Scientist: A loop tyrosine, ringed by antibody side chains, marks this site on a bacterial DUF4258 domain-containing protein.

The target: MKWAVIFHPHAQMRMRERGAEEDEVRATIEQGEQFPATYGRTGFRRNFSFGRHRRGSFYETKQVEAYAEPQGEDWLVVTVVTRFF

The starting antibody Fv: VH: DVQLQESGPSLVKPSQTLSLTCSVTGDSVSSDDWSWIRKFPGNRLEYMGYVSDDGTTNYNPSLKSRISITRDTSKNQYYLDLNSVTTEDTATYYCANYFLEYWGQGTLVTVSA VL: DIVLTQSPATLSVTPGNSVSLSCRASQSVSIWLHWYQQKSHESPRLLIKAATTLVSGIPSRFSGSGSGTDFTLSINSVETEDFGMYFCQQDNALPFTFGGGTKLEIK

In silico complex, binder last:
Amino acid sequence: MKWAVIFHPHAQMRMRERGAEEDEVRATIEQGEQFPATYGRTGFRRNFSFGRHRRGSFYETKQVEAYAEPQGEDWLVVTVVTRFF
Amino acid sequence: DVQLQESGPSLVKPSQTLSLTCSVTGDSVSSDDWSWIRKFPGNRLEYMGYVSDDGTTNYNPSLKSRISITRDTSKNQYYLDLNSVTTEDTATYYCANYFLEYWGQGTLVTVSA
Amino acid sequence: DIVLTQSPATLSVTPGNSVSLSCRASQSVSIWLHWYQQKSHESPRLLIKAATTLVSGIPSRFSGSGSGTDFTLSINSVETEDFGMYFCQQDNALPFTFGGGTKLEIK
């Protein structure tokens, strides 16, 4: 059984700004570490191989964090954070 | 429990800067994006803008040259500065989280000579 | 800016009857339309988010419907505590905008 991931426009803006791809966010929700967040939200976190330069620096790993809340049987993603290291 | 409380002067003279503080309790100011909204006499609501968890901002274009929203994570507060006010800036000012789920009580600011 | 037009401006109702409040957007806001109640001397209270989702703690007599440009807030069997102002708000695009409000008053 598969629930959908719905993106608020704010989350889409954050993904563009922070370099998170839609498939990375979906994988983070499907397979990532889950943790509680404020307002009844759930946080999801997952590391991805990166192995590239970003803004002049080389990074091995991209970490994606997604913050979502239930909407019916689906997840509504409200924002995204990325870290590179 | 997230709670927000506005504070600042209730009277500001024309041409001065209106400065308000929002104190956040029950969560960290770093955990969300934070908004300012105002309600004019006659029940018109205007979204003013927000400051994000990384310090970036987005302002209503109608206020862009006059507005500044900042934060202080050590005090768990964020701030509104509105420059060069006129009597048309008289309104009740509210702070809220980004998605406008939790609101402060509001503070009436009157701009009058 | 996306303009939200609420109608009627004032709605008079006898408690126990049901009402519908309209919000029309000048362009599509998808499902990103929200409904608030504001009583005198109080802050706005979120009732419905994302067009249809009832907020925890809000009575089930409130419901929302619509998508795109036409949205409705319905109150089944209005109670005396429901009188006040109702606003729609969109967060599909910045700046966020609000409707002009509908005043719900006793008939």

What is the evidence?

Colleague: Every structure and outcome here is computed, with no binding measurements. That residue is Tyr39. H: and L: mark the antibody's heavy and light chains, each numbered sequentially; unprefixed residues are the target's. Each mutant is compared with the working design, which changes only upon improvement.

Scientist: Any binding penalty from H:aspartate 32 to leucine with H:aspartate 33 to valine?

Colleague: Yes, a predicted penalty. In CDR-H1, H:Asp32 hydrogen-bonds to Tyr39, while H:Asp33 bonds to His10 and pairs with Arg14. Hydrophobic replacements cannot supply these links, and H:Asp54 taking over Arg14 apparently fails to compensate.

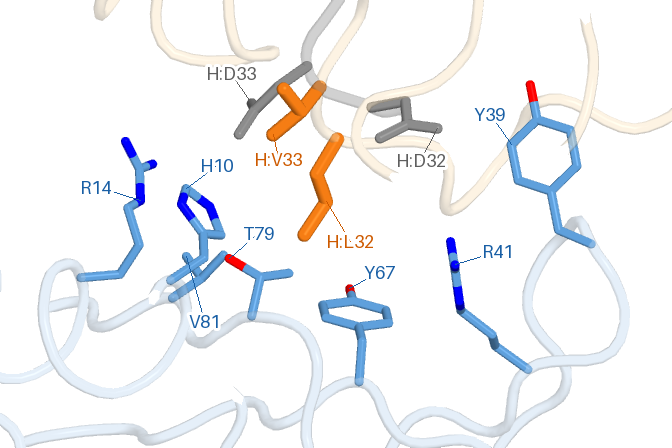
H:Leu32 and H:Val33 near His10, Arg14 and Tyr39, with old side chains gray, new ones orange and target residues blue. These views use one predicted model apiece and draw its polar contacts as dashes; the description keeps to bonds found in a majority of the models.

Scientist: Do L:isoleucine 31 to arginine and L:tryptophan 32 to phenylalanine make it stick better?

Colleague: No, predicted binding stays roughly level. In CDR-L1, arginine rests against Gln71, which isoleucine only grazes. The smaller ring keeps His8, Pro9 and Leu76 but releases Ile6 and Phe7.

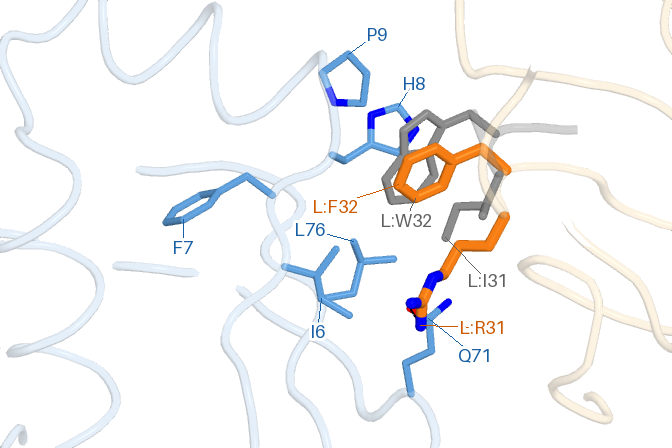
L:Arg31 and L:Phe32 near His8, Pro9, Gln71 and Leu76.

Scientist: Rate H:aspartate 33 to tyrosine, H:phenylalanine 99 to glycine and L:serine 30 to tyrosine.

Colleague: Very harmful, most likely, and no reliable complex emerges. Glycine removes the CDR-H3 ring covering His8, His10 and Val78, and H:Tyr33 lacks the charge for Arg14. Either could matter; L:Ser30 has no stable contact to lose.

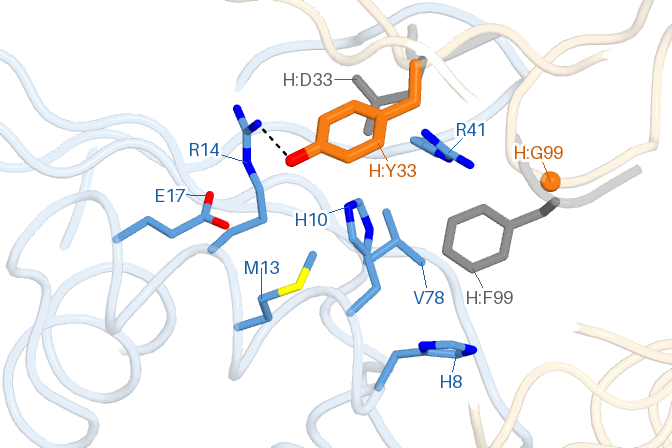
H:Tyr33 and H:Gly99 with His8, His10, Arg14 and Val78.

Scientist: Consider H:aspartate 27 to tyrosine with L:alanine 50 to glutamine. Do they raise, lower or preserve binding?

Colleague: They raise predicted binding, and both enter the working design. The old residues only skim the target. H:Tyr27 hydrogen-bonds to Thr38 and lies against it and Tyr39. In CDR-L2, L:Gln50 bonds to Glu69 and Gln71 and touches Leu76. Longer reach plausibly helps.

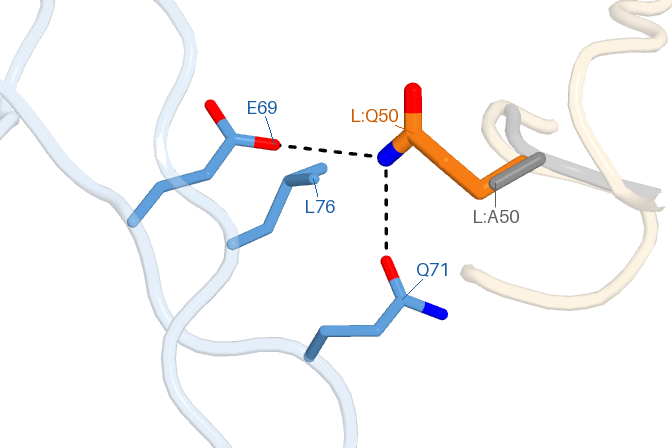
L:Gln50 beside Glu69, Gln71 and Leu76.

Scientist: Would you expect L:tryptophan 32 to phenylalanine alone to help engagement now?

Colleague: Yes, it should help, and it is kept. The ring again gives up Ile6 and Phe7, and L:Gln50 loses its Gln71 bond, but L:Ile31 settles against Gln71 and L:Lys49 against Glu69. Perhaps less bulk lets neighbours approach. The earlier neutral mutant had L:Arg31 and a different background.

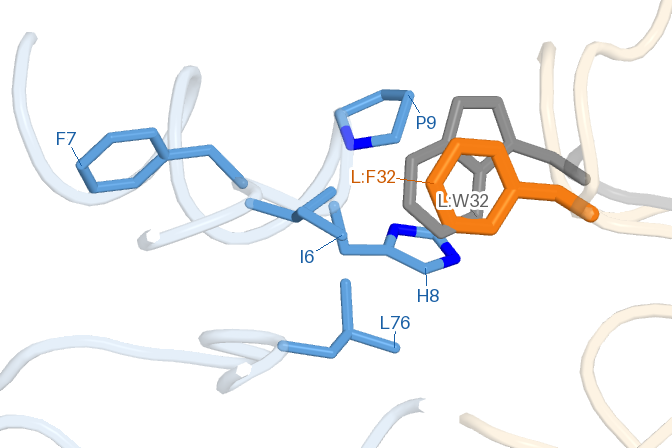
L:Phe32 replacing tryptophan near His8, Pro9 and Leu76.

Scientist: How does L:aspartate 91 to leucine look?

Colleague: Very poor; predicted binding deteriorates sharply. This CDR-L3 aspartate sits against His8 and hydrogen-bonds to it, whereas leucine hardly reaches it. The histidine seems to need a polar partner.

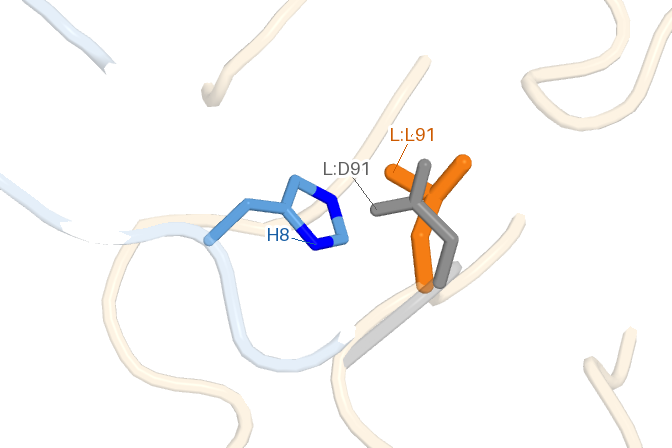
L:Leu91 replacing aspartate beside His8.

Scientist: Any penalty from H:tyrosine 98 to leucine with L:aspartate 91 to threonine?

Colleague: Yes, the prediction worsens. Leucine still touches His10, without tyrosine's ring or hydrogen bond. Threonine keeps the His8 bond but loses the close fit. New contacts elsewhere with His10 and Met13 seem insufficient.

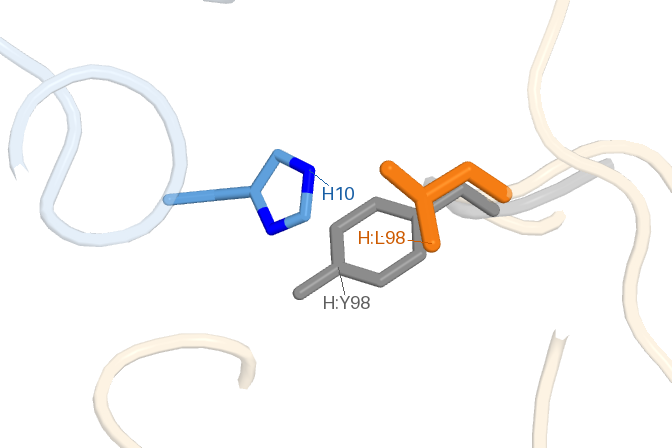
H:Leu98 replacing tyrosine beside His10.

Scientist: Do L:serine 30 to glutamine and L:glutamine 50 to alanine improve binding?

Colleague: No, modelled binding is about unchanged. L:Gln30 only brushes Pro9. Alanine surrenders the Glu69 bond and nearby packing, but its backbone and L:Thr53 both bond to Gln71, which may compensate.

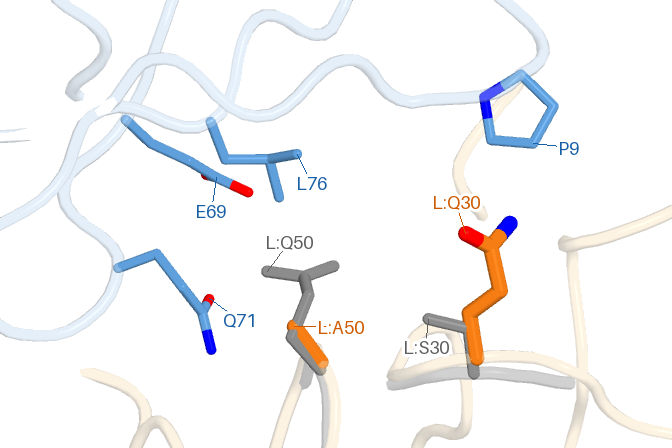
L:Gln30 and L:Ala50 near Pro9, Glu69, Gln71 and Leu76.

Scientist: Rate H:asparagine 97 to proline, H:tyrosine 98 to asparagine and H:phenylalanine 99 to leucine.

Colleague: Probably harmful. Proline keeps the Tyr39 contact and asparagine the His10 bond, but both rings that cover His10 are gone, and H:Asp32 leaves Tyr39. The blame cannot be divided.

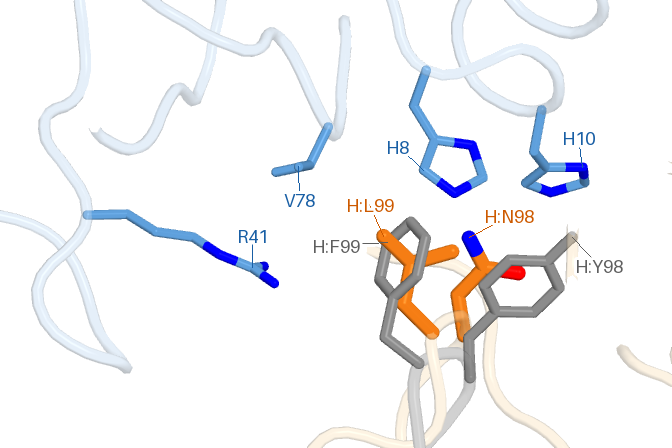
H:Asn98 and H:Leu99 near His8, His10 and Val78.

Scientist: Consider L:phenylalanine 32 to glutamine. Which way does binding move?

Colleague: Far lower in the prediction, with no dependable placement on the target. The patch of His8, Pro9 and Leu76 accepts either aromatic ring, so a flexible amide probably offers too little nonpolar surface.

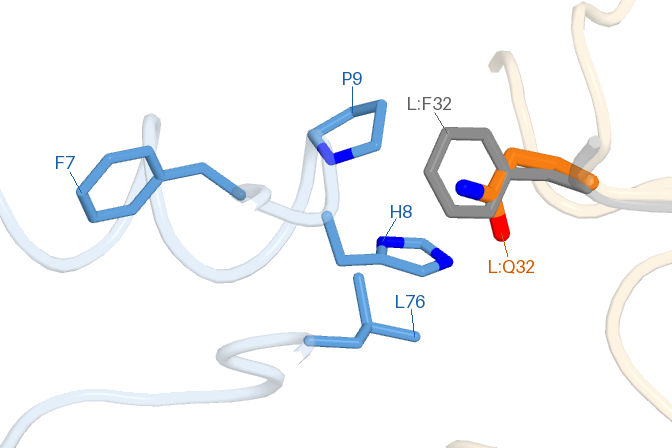
L:Gln32 laid onto the earlier design's pose beside His8, Pro9 and Leu76.

Scientist: Should H:glutamate 101 to leucine help engagement?

Colleague: No, predicted engagement seems unaffected. Leucine makes no lasting contact. Losing the salt bridge to Arg41 also removes a like charge near Glu69, so the effects may cancel.

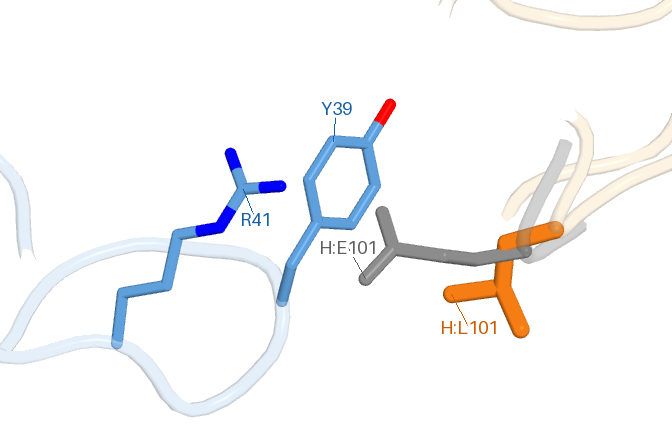
H:Leu101 replacing glutamate near Tyr39 and Arg41.

Scientist: How do H:aspartate 33 to methionine and L:lysine 49 to glycine look?

Colleague: Poor; computed binding falls. Methionine leans on His10 but cannot pair with Arg14, and the framework lysine's salt bridge to Glu69 disappears. Either loss could be responsible, despite a new bond from H:Ser52 to Arg14.

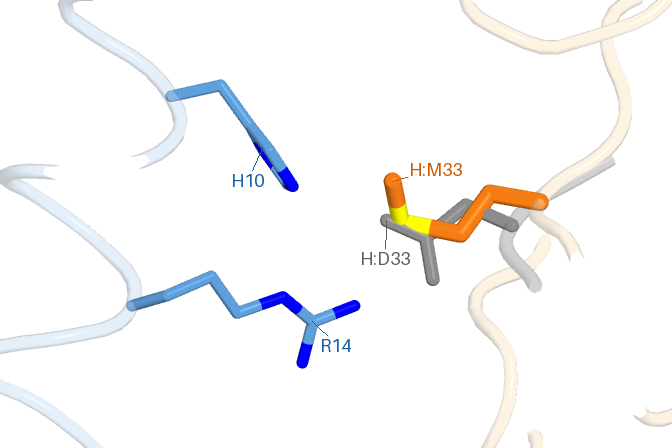
H:Met33 near His10 and Arg14.

Scientist: Any penalty from H:tyrosine 98 to phenylalanine, L:serine 30 to glutamine and L:phenylalanine 96 to tyrosine?

Colleague: None; it's a predicted bonus, and all three join the working design. H:Phe98 stays against His10 without a hydrogen bond, suggesting the hydroxyl is dispensable. L:Gln30 and L:Tyr96 merely graze Pro9 and His10 respectively, while H:Ser52 bonds to Arg14. These contacts explain the gain only partly.

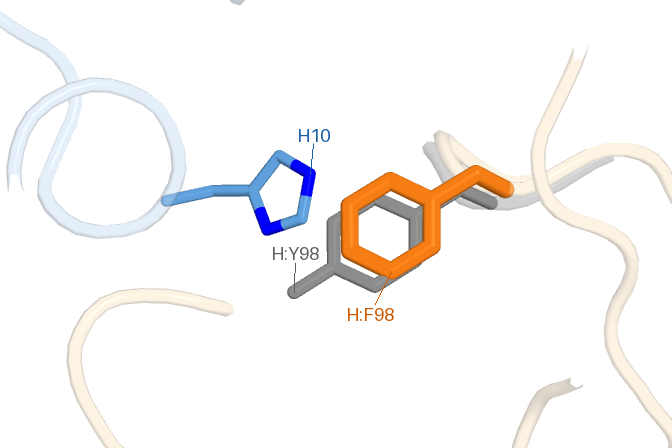
H:Phe98 replacing tyrosine beside His10.

Scientist: Do H:aspartate 33 to glutamate, H:phenylalanine 98 to threonine and L:aspartate 91 to glutamate tighten binding?

Colleague: No, predicted binding weakens. H:Glu33 holds Arg14 and bonds to His10, but threonine scarcely touches His10. L:Glu91 bonds to His8 without nestling against it. Lost packing may contribute, as may lost bonds from H:Ser52 and L:Gln50.

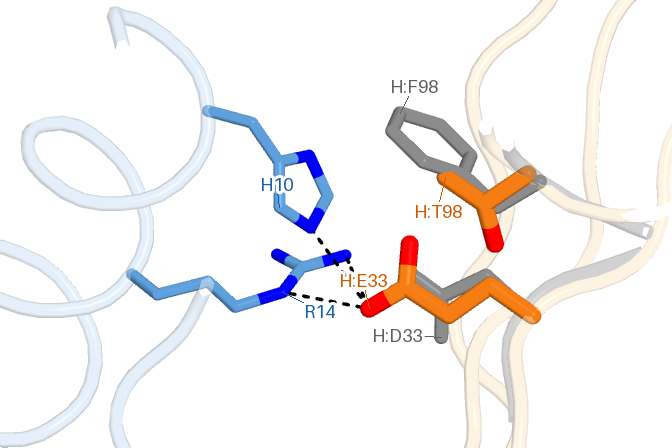
H:Glu33 and H:Thr98 near His10 and Arg14.

Scientist: Rate H:asparagine 97 to arginine, L:asparagine 92 to isoleucine and L:tyrosine 96 to arginine.

Colleague: Severely harmful, most likely. H:Arg97 trades Tyr39 packing for a Thr38 bond and brings positive charge near Arg41, plausibly repelling it. H:Asp32 also loses Tyr39. L:Ile92 still only skims Pro9, and L:Arg96 finds no steady partner.

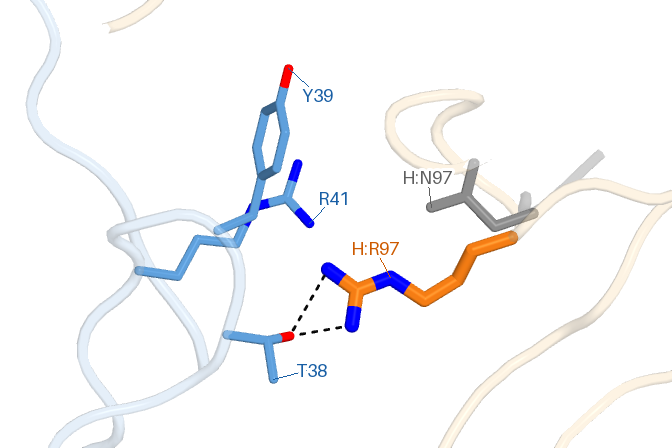
H:Arg97 near Thr38, Tyr39 and Arg41.

Scientist: Which design is best overall?

Colleague: The one carrying H:Tyr27, H:Phe98, L:Gln30, L:Phe32, L:Gln50 and L:Tyr96. It is predicted to bind far better than the start, with a confidently modelled interface.

Its sequence: VH: DVQLQESGPSLVKPSQTLSLTCSVTGYSVSSDDWSWIRKFPGNRLEYMGYVSDDGTTNYNPSLKSRISITRDTSKNQYYLDLNSVTTEDTATYYCANFFLEYWGQGTLVTVSA VL: DIVLTQSPATLSVTPGNSVSLSCRASQSVQIFLHWYQQKSHESPRLLIKQATTLVSGIPSRFSGSGSGTDFTLSINSVETEDFGMYFCQQDNALPYTFGGGTKLEIK

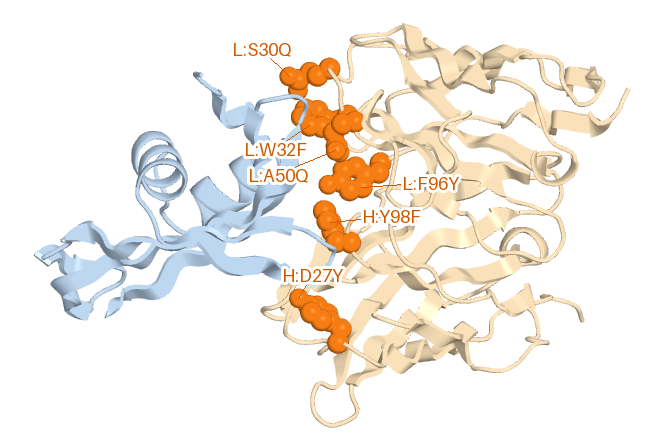
The whole final complex, target pale blue and binder pale orange, with changed side chains as orange spheres.

Scientist: So what does this target want?

Colleague: The predictions favor phenylalanine at L:32 against His8, Pro9 and Leu76, and aspartate at L:91 for His8; single substitutions support both. Combined mutants suggest rings at H:98 and H:99 around His10, H:Tyr27 and H:Asp32 at Tyr39, an acid at H:33 for Arg14, and L:Lys49 for Glu69. L:50 and H:101 look more tolerant. Avoid stripping away those rings, swapping the charged partners for hydrophobic residues, and, probably, placing positive charge beside Arg41.